Side-chain swaps in a nanobody against a WGR domain-containing protein

The target was a WGR domain-containing protein from a Thorarchaeota archaeon: MGTNSKSTGQLIQVNPINGTQQFWNGELNGKSVTIHFGKVGTPGHRGSREFPSANAAEQFLALRVRQKLEEGYKPLPLRNNRR

The starting nanobody, numbered sequentially like the target, was: QVQLVESGGGLVQAGGSLRLSCAASGNISNLKLWGWYRQTPGSQRELVATIVSGSGSNAGNTNYVDSVKGRFTISGDNAKNTVYLQMSSLKPEDTAVYYCNLILIHRRVLGVEEYWGQGTQVTVSS

Backbone model:
């Protein structure tokens, strides 16, 4: 039996120089993906894209999530994001 | 809530093969992004291969680091919540601890869950 590590939350990147934070969220709804991103504390930017199939939408979202993790975004809990 | 169990590591001579498995506990309906990573002492974890596994049984998009292309194959079995890494033509430089990674992507709720396994040692002797 192994001890697993877990991280849960929205994808957040913290700029190591000035401490500013960027968020990135993707939502999957059938054949559609909605991306919402921007500086933490701002309304950010939203965009939606429809794909030929639900599978294509899933593949796109998963690839984008992988890319954000490679860019240094991490799943961080945002329970205190109202401050 | 999800536990990952890796198996299939061990000692093998160069040119040999091993098959790694990683099973996730529980009944998971999320969009799944599986990964295998490897790490040697003193280095950062290196991505080896990924596979996207959506609804149904289809294996999704795969990706590999250049050093393993043509030698390693990642595959999934949605019914068993399991990912595999078939390693062939093994070289001493493939020696590392191999880690299973699972990203659960929620369809209509913000955020992801990331899980790491405990790791399994692969040692390739020359």
């Amino acid at each position: 039996m192994g001890t697993n590590s877990k991280s849960t939350g929205q994808l957040i990147q913290v700029n190591p120089i000035n401490g500013t934070q960027q968020f990135w969220n993707g939502e999957l709804n059938g054949k559609s993906v909605t991306i919402h991103f921007g500086k933490v504390g701002t309304p950010g930017h939203r965009g939606s894209r429809e794909f030929p199939s639900a599978n294509a939408a899933e593949q796109f979202l998963a690839l984008r999530v992988r890319q954000k993790l490679e860019e240094g975004y991490k799943p961080l809990p945002l329970r205190n994001n109202r401050r | 809530q999800v536990q990952l169990v890796e198996s299939g590591g061990g000692l093998v001579q160069a040119g040999g093969s091993l098959r790694l498995s990683c099973a996730a506990s529980g009944n998971i309906s999320n969009l799944k992004l599986w990964g295998w990573y490897r790490q040697t002492p003193g280095s950062q974890r290196e991505l080896v291969a990924t596979i996207v596994s959506g609804s149904g049984s289809n294996a999704g998009n795969t990706n590999y680091v250049d050093s393993v292309k043509g030698r390693f194959t990642i595959s999934g079995d949605n019914a068993k919540n399991t990912v595999y890494l078939q390693m062939s033509s093994l070289k001493p430089e493939d020696t590392a601890v191999y880690y299973c990674n699972l990203i659960l992507i929620h369809r209509r709720v913000l955020g992801v869950e990331e899980y790491w396994g405990q790791g399994t040692q692969v040692t390739v002797s020359s």

All structures and outcomes here came from prediction rather than measurement, and real binding may differ.

The first design combined L31F in CDR1 with R107Y and Y115R in CDR3. Leu31 had touched the target's Glu58, Arg107 had formed a salt bridge with Glu58 and a backbone hydrogen bond with Leu28, and Tyr115 had rested on Lys6. On this prediction, the swaps would make binding much weaker. No reliable pose emerged, so the loss of the salt bridge was only one possible cause.

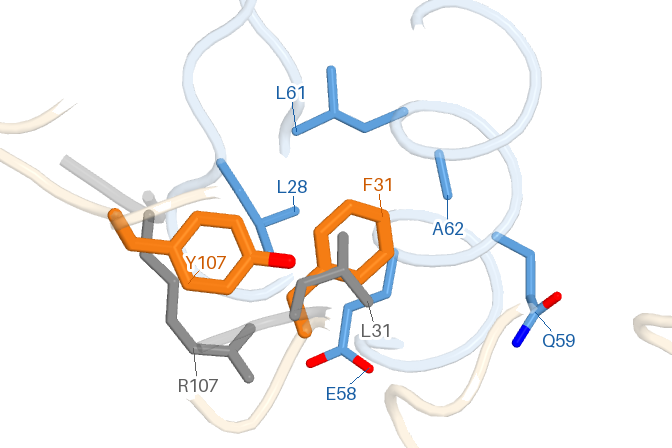
R107Y and L31F laid onto the earlier pose, with old side chains gray, new ones orange, and target Leu28, Glu58 and Gln59 blue. Here and below, any dashes link polar atoms that lie close in one sampled model; some don't hold up in repeat predictions, and the text doesn't count them.

The next design carried G54A, I105P and G111N. Gly54 had grazed target Glu58, Ile105 had sat against the helical Leu61, Ala62 and Val65, and Gly111 had brushed Gly9, Gln10 and Asn25. The predicted verdict on binding was strongly unfavorable. The binder could not be placed with confidence; proline and the removal of two glycines may have restricted its loops.

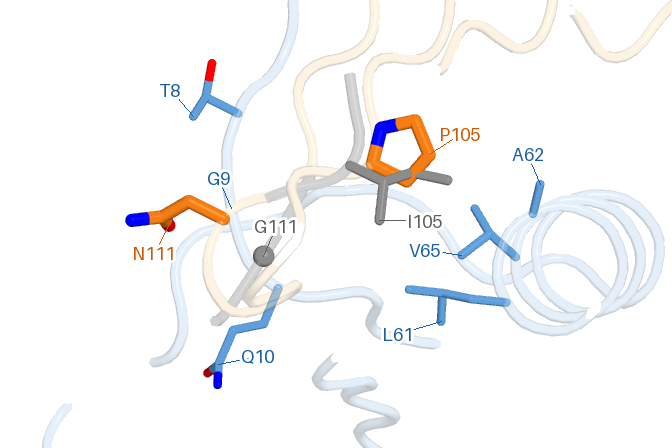
I105P and G111N, with target Gly9, Gln10, Leu61, Ala62 and Val65.

V52I, L110R and E114F followed. Val52 in CDR2 had touched target Gln59 and Ala62, Leu110 had covered Gln10, Asn25 and Glu27, and Glu114 had met Pro75 while pairing with the Ser7 backbone. For this variant, binding was expected to be stronger than the starting design's, and it became the baseline. In a shifted pose, Ile52 reached target Arg66, Arg110 only skimmed Glu27, and Phe114 lay against Ser7, Pro75, Leu76 and Pro77. That largely nonpolar patch plausibly suited a ring better than a carboxylate.

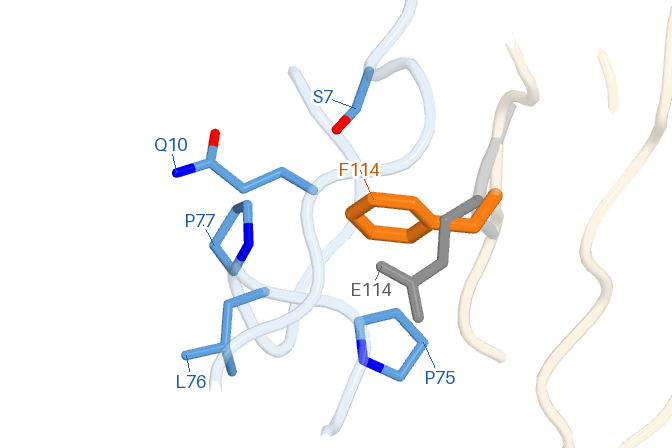
E114F, with the old binder laid onto the new pose, beside target Ser7, Pro75, Leu76 and Pro77.

H106G removed a CDR3 side chain that had scarcely touched target Leu28. The predicted result was improved binding, and the swap was carried forward. Gly106 made only glancing contact with target Leu28 and Glu58, which did not explain the gain; glycine may have let the loop turn more easily.

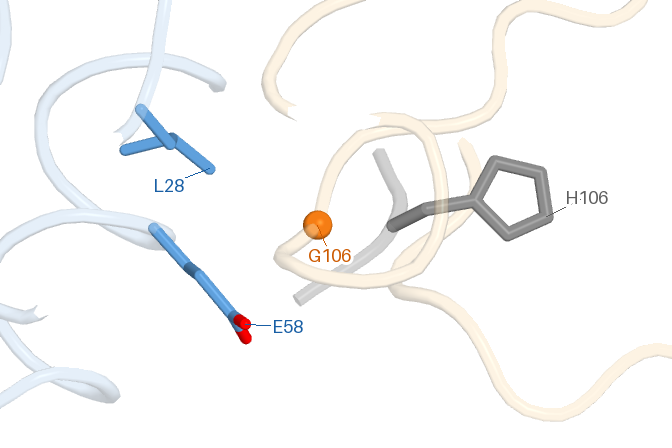
H106G, with target Leu28 and Glu58.

L31F, G111R and E113T came together. Leu31 now rested on target Gln59 and Ala62, Gly111 lay near Gly26 to Leu28, and Glu113 formed a salt bridge with Lys6. The modelled outcome was a greatly destabilized complex. Phe31 met target Glu58 and Gln59, Arg111 reached Leu78, and Thr113 lost the salt bridge. CDR2 also lost hydrogen bonds to target Gln59, and either loss could have contributed.

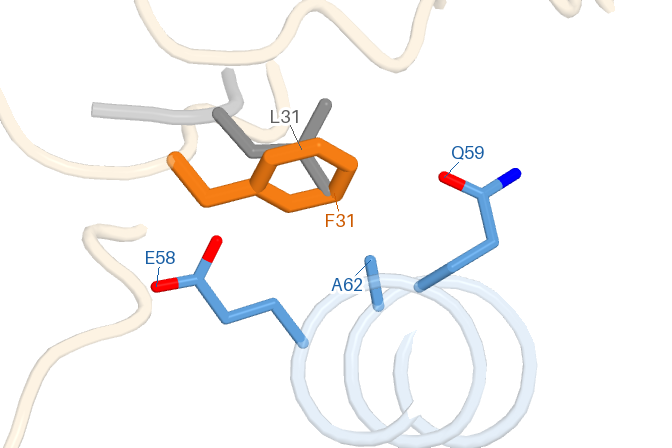
L31F, with target Glu58, Gln59 and Ala62.

L33V shortened a CDR1 residue that had leaned on target Val65 and Arg66. Predicted binding after the swap was about the same, and the baseline stood. Val33 kept both contacts and added target Ala62, suggesting that a smaller aliphatic group served this helix equally well.

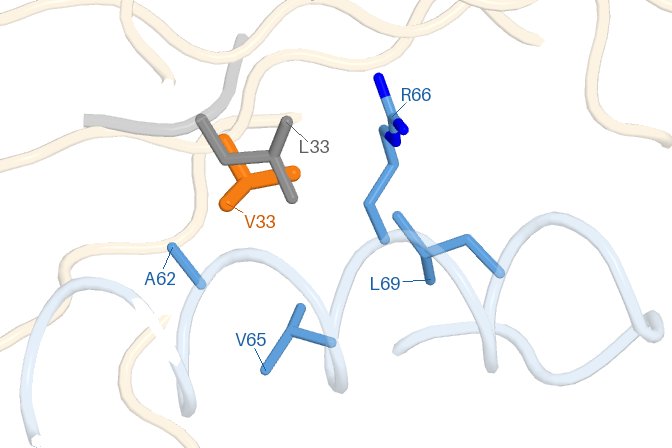
L33V, with target Ala62, Val65, Arg66 and Leu69.

L33A was combined with I103L and F114S. Leu33 had touched target Val65 and Arg66, Ile103 had grazed Val65, Leu69 and Pro75, and Phe114 had covered Gly9, Pro75 and Leu76. On this prediction, the swaps would make little difference to binding, and they were not kept. Ala33 had no lasting contact, but Leu103 settled against target Leu69 and Pro75, Ser114 paired with the Ser7 backbone, and binder Tyr37 met Lys74 and Pro75. These gains may have offset the lost packing.

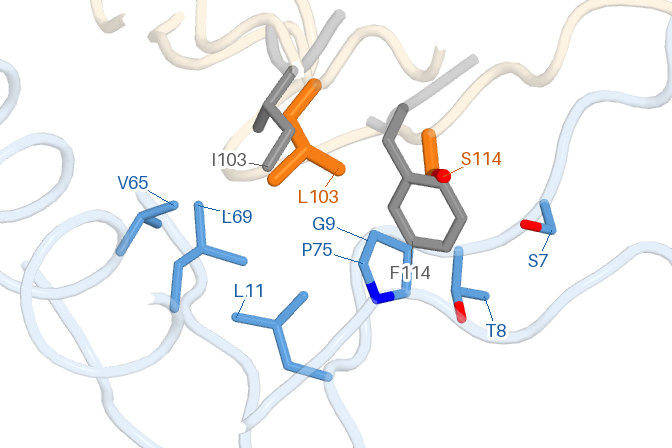
F114S and I103L, with target Ser7, Gly9, Leu69 and Pro75.

F114E alone restored the original glutamate where the ring had met target Gly9, Pro75 and Leu76. The computed verdict on binding was strongly unfavorable. Glu114 regained its backbone bond to target Ser7, but the pose moved and framework contacts with target Lys74 and Leu78 disappeared. Since serine had been tolerated alongside other swaps, the likelier problem was negative charge beside a nonpolar patch.

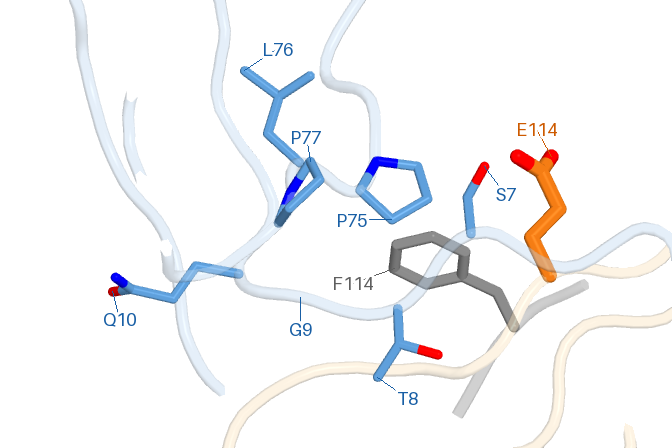
F114E, with target Ser7, Gly9, Pro75 and Leu76.

Another design joined S57N, F114L and Y115W. Ser57 had brushed target Gln59, Phe114 had occupied the Pro75 patch, and Tyr115 had lain on Lys6. For this variant, binding was expected to be much weaker than the baseline's. Asn57 made no stable contact, Leu114 kept target Gly9 and Pro75 but not Leu76, and Trp115 covered Ser5 and Lys6. Lost hydrogen bonds to target Gln59 and Lys74 may have mattered, though no single swap could be blamed.

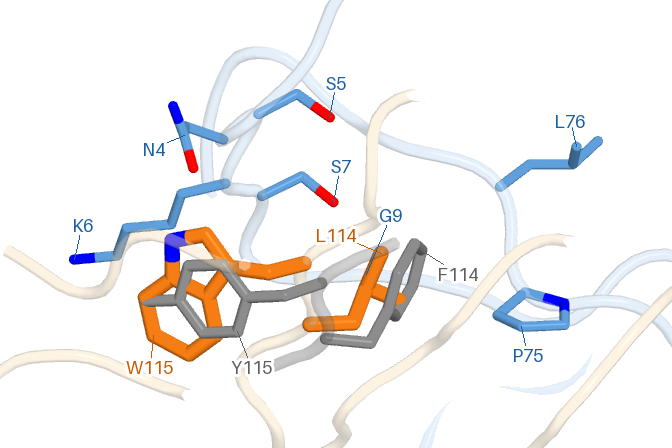
F114L and Y115W, with target Ser5, Lys6, Gly9 and Pro75.

F114L was also tried with R110I and V112Q. Phe114 had sat on the same patch, while Arg110 and Val112 had made backbone hydrogen bonds with target Leu28 and Gly9, respectively. The prediction was that binding deteriorated. The pose changed, leaving Ile110 on target Gly26 and Leu61, Gln112 on Thr8, and Leu114 on Gly9 and Pro75. Both backbone bonds were gone, which probably loosened the hold of CDR3 on the target's strands.

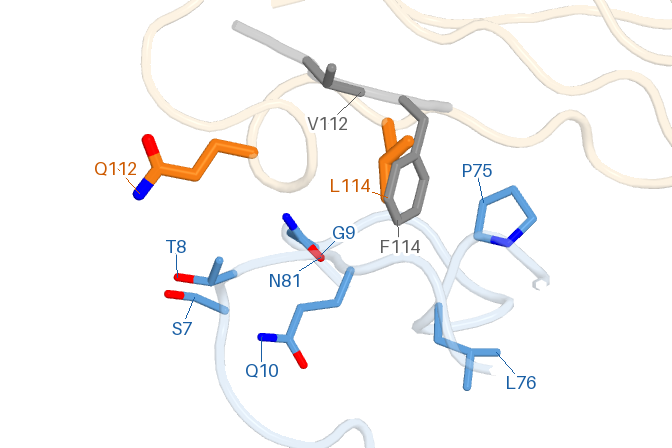
F114L and V112Q, with target Thr8, Gly9, Pro75 and Leu76.

G106A, R110L and Y115E all fell in CDR3. Gly106 had skimmed target Leu28 and Glu58, Arg110 had paired with the Leu28 backbone, and Tyr115 had touched Lys6. The modelled outcome was a less stable complex. Ala106 stayed near target Leu28, Leu110 traded the backbone bond for contact with Glu27, and Glu115 formed no salt bridge with nearby Lys6. Weaker anchoring or a stiffer turn could have been responsible.

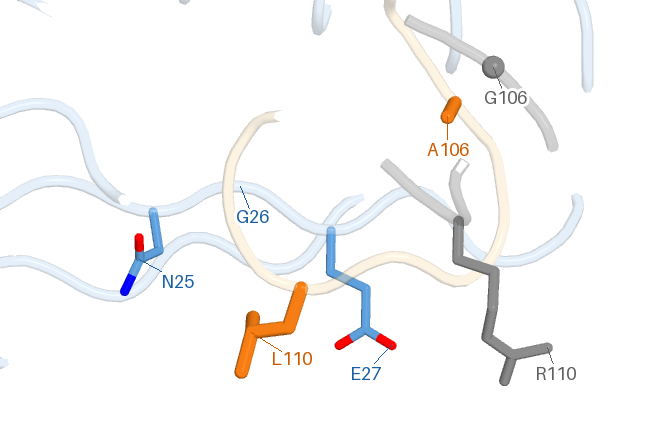
R110L and G106A, with the old binder laid onto the new pose, beside target Asn25, Gly26 and Glu27.

I105K put a charge where isoleucine had met target Leu61, Ala62 and Val65. Predicted binding after the swap was much weaker. Lys105 left those residues for target Leu28 and the pose shifted, presumably because burying an ammonium group against a nonpolar helix face is costly.

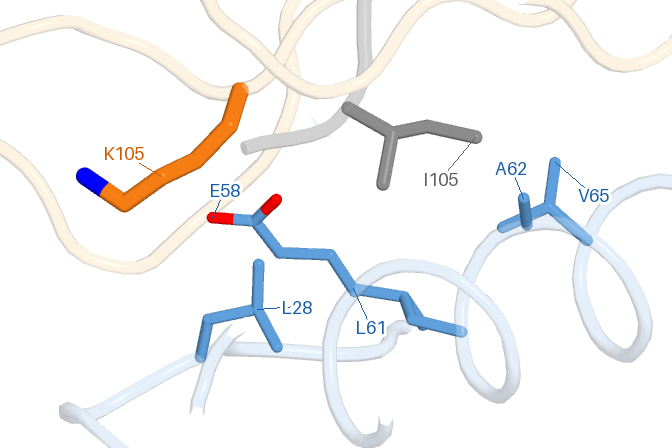
I105K, with target Leu28, Leu61, Ala62 and Val65.

L33V returned with N58S and F114A. Leu33 had touched target Val65 and Arg66, Asn58 had hydrogen-bonded to Gln59 and rested on Leu63, and Phe114 had covered the Pro75 patch. On this prediction, binding would be little different, so the baseline remained. Val33 again added target Ala62, Ser58 added a backbone bond to Gln59, and Ala114 retained only Pro75. The ring thus appeared dispensable, at least when other contacts could compensate.

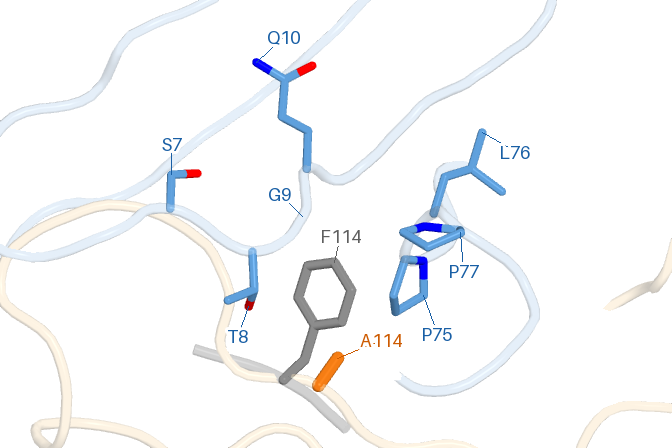
F114A, with target Gly9, Pro75, Leu76 and Pro77.

I105W enlarged the side chain facing target Leu61, Ala62 and Val65. The predicted verdict on binding was strongly unfavorable. Trp105 kept these contacts and added target Leu28, but the binder's Arg45 and Trp116 came away from target Leu78. The bulky indole may have fitted locally at the expense of the distant framework contacts.

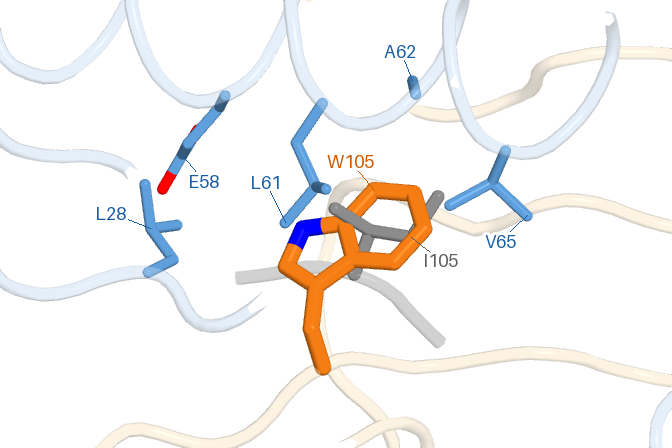
I105W, with target Leu28, Leu61, Ala62 and Val65.

N101S trimmed a residue at the base of CDR3 that had lightly touched target Pro75. For this variant, binding was expected to be weaker than the baseline's. Ser101 had no persistent contact, binder Arg45 left target Leu78, and Trp116 lost its hydrogen bond to the Pro77 backbone. Asparagine may therefore have supported its framework neighbors.

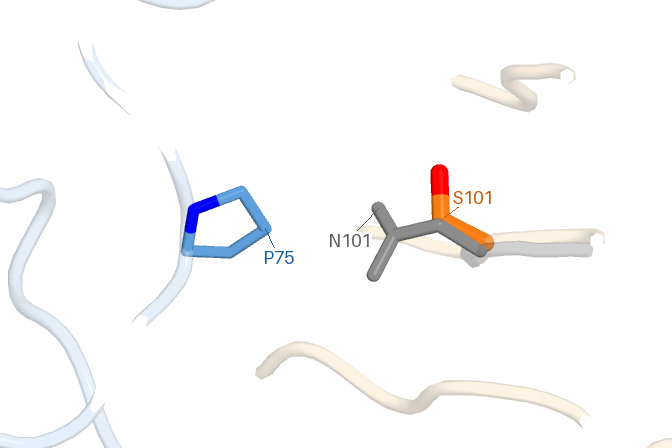
N101S, with target Pro75.

L31H, S57T and E113H were tested together. Leu31 had contacted target Gln59 and Ala62, Ser57 had grazed Gln59, and Glu113 had paired its charge with Lys6. The prediction was that binding declined. His31 hydrogen-bonded to target Glu58, but Thr57 made no lasting contact and His113 merely brushed Ser7 and Gly9. As in the earlier design altering positions 31 and 113, the salt bridge and CDR2 hydrogen bonds to target Gln59 were lost, probably outweighing the new bond.

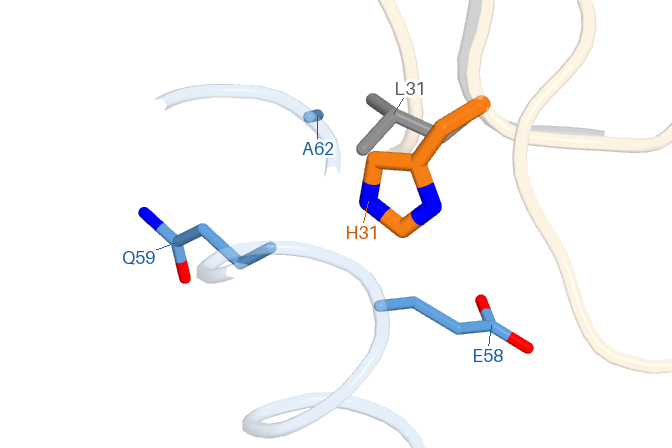
L31H, with target Glu58, Gln59 and Ala62.

The next swaps were I103V, R107E and Y115R. Ile103 had lain near target Val65, Leu69 and Pro75, Arg107 had touched Ala54 and formed a salt bridge with Glu58, and Tyr115 had rested on Lys6. The modelled outcome was a far less stable complex. Val103 grazed only target Val65, Glu107 moved to Asn29 and Gly30, and Arg115 found no steady partner. Repulsion from the like-charged Glu58 and Lys6 was a plausible cause.

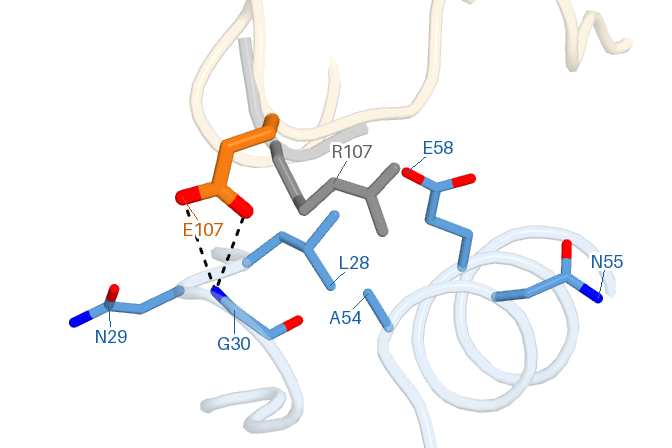
R107E, with target Asn29, Gly30, Ala54 and Glu58.

L33W was joined by N101T and R110Y. Leu33 had sat against target Val65 and Arg66, Asn101 had brushed Pro75, and Arg110 had bonded to the Leu28 backbone. Predicted binding after these swaps was much weaker. No dependable pose was available to explain this, although tryptophan might have crowded the helix where smaller residues had fitted.

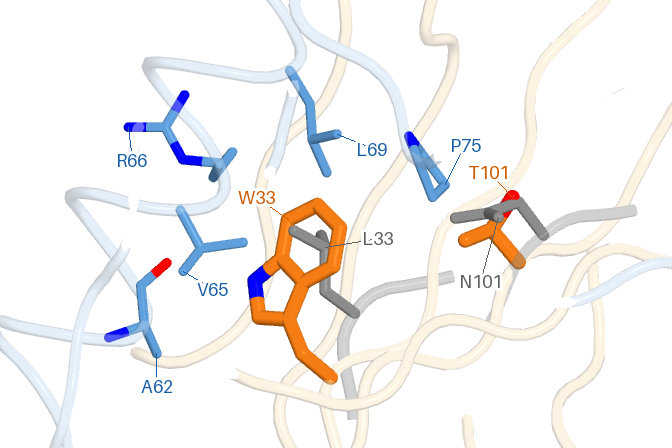
L33W and N101T, with target Val65, Arg66 and Pro75.

L33V was then combined with V109P and V112L. Leu33 had touched target Val65 and Arg66, Val109 had lacked a steady contact, and Val112 had paired with the Gly9 backbone. On this prediction, the swaps would make binding stronger, and all were kept. Val33 added target Ala62, Pro109 skimmed Glu27 and Leu28, and Leu112 reached Leu11 and Val65 while its backbone bonded to Asn25. Binder Glu46 also gained a salt bridge with target Lys74. Because L33V alone had been neutral, the gain probably involved leucine's longer reach, a loop stiffened by proline, or both.

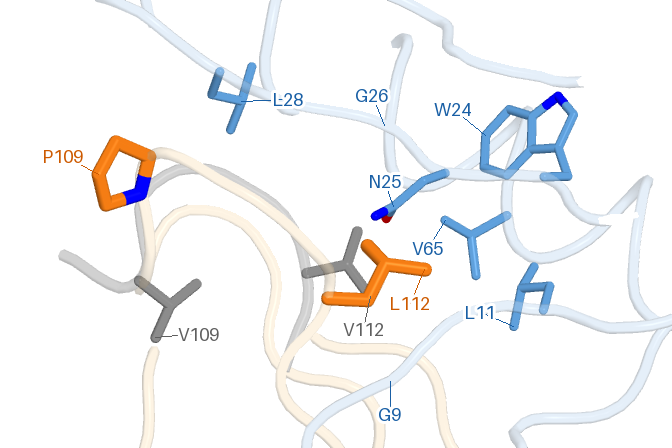
V112L and V109P, with target Leu11, Asn25, Leu28 and Val65.

This design was the best overall and was predicted to bind far better than the start. It carried L33V, V52I, H106G, V109P, L110R, V112L and E114F: QVQLVESGGGLVQAGGSLRLSCAASGNISNLKVWGWYRQTPGSQRELVATIISGSGSNAGNTNYVDSVKGRFTISGDNAKNTVYLQMSSLKPEDTAVYYCNLILIGRRPRGLEFYWGQGTQVTVSS

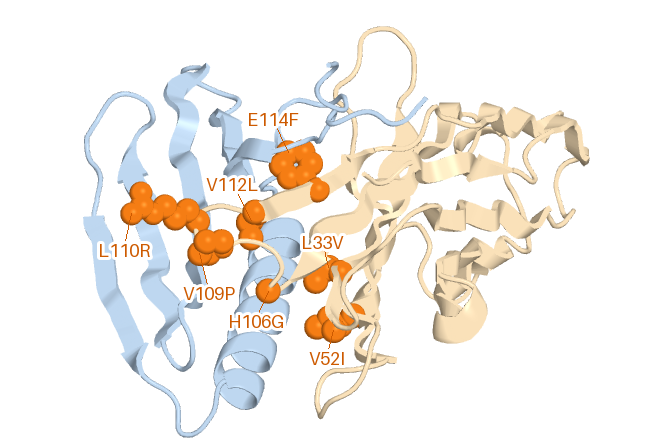
The final complex, with the target pale blue, the binder pale orange, and side chains that differ from the start as orange spheres.

Taken together, the predictions favored medium-sized aliphatic side chains along the target helix from Glu58 to Leu69, supplied by binder positions 31, 33, 52, 103, 105 and 112. Ile105 was the clearest case, with neither lysine nor tryptophan able to replace it. Binder Phe114 and Trp116 covered the target's Pro75 region, where position 114 favored phenylalanine over glutamate and tolerated small neutral residues in combination with other swaps. Glycine at 106 and asparagine at 101 were preferred despite making little direct contact.

Around this core, the favored design had hydrogen bonds from CDR2 to target Gln59 and framework contacts with target Lys74 and Leu78. The predictions argued most directly against positive charge or bulk at binder position 105 and an acid at 114. Less certainly, since these swaps came in groups, they also disfavored aromatic rings at 31 and 33 and the replacement of Arg107, Arg110, Glu113 or Tyr115.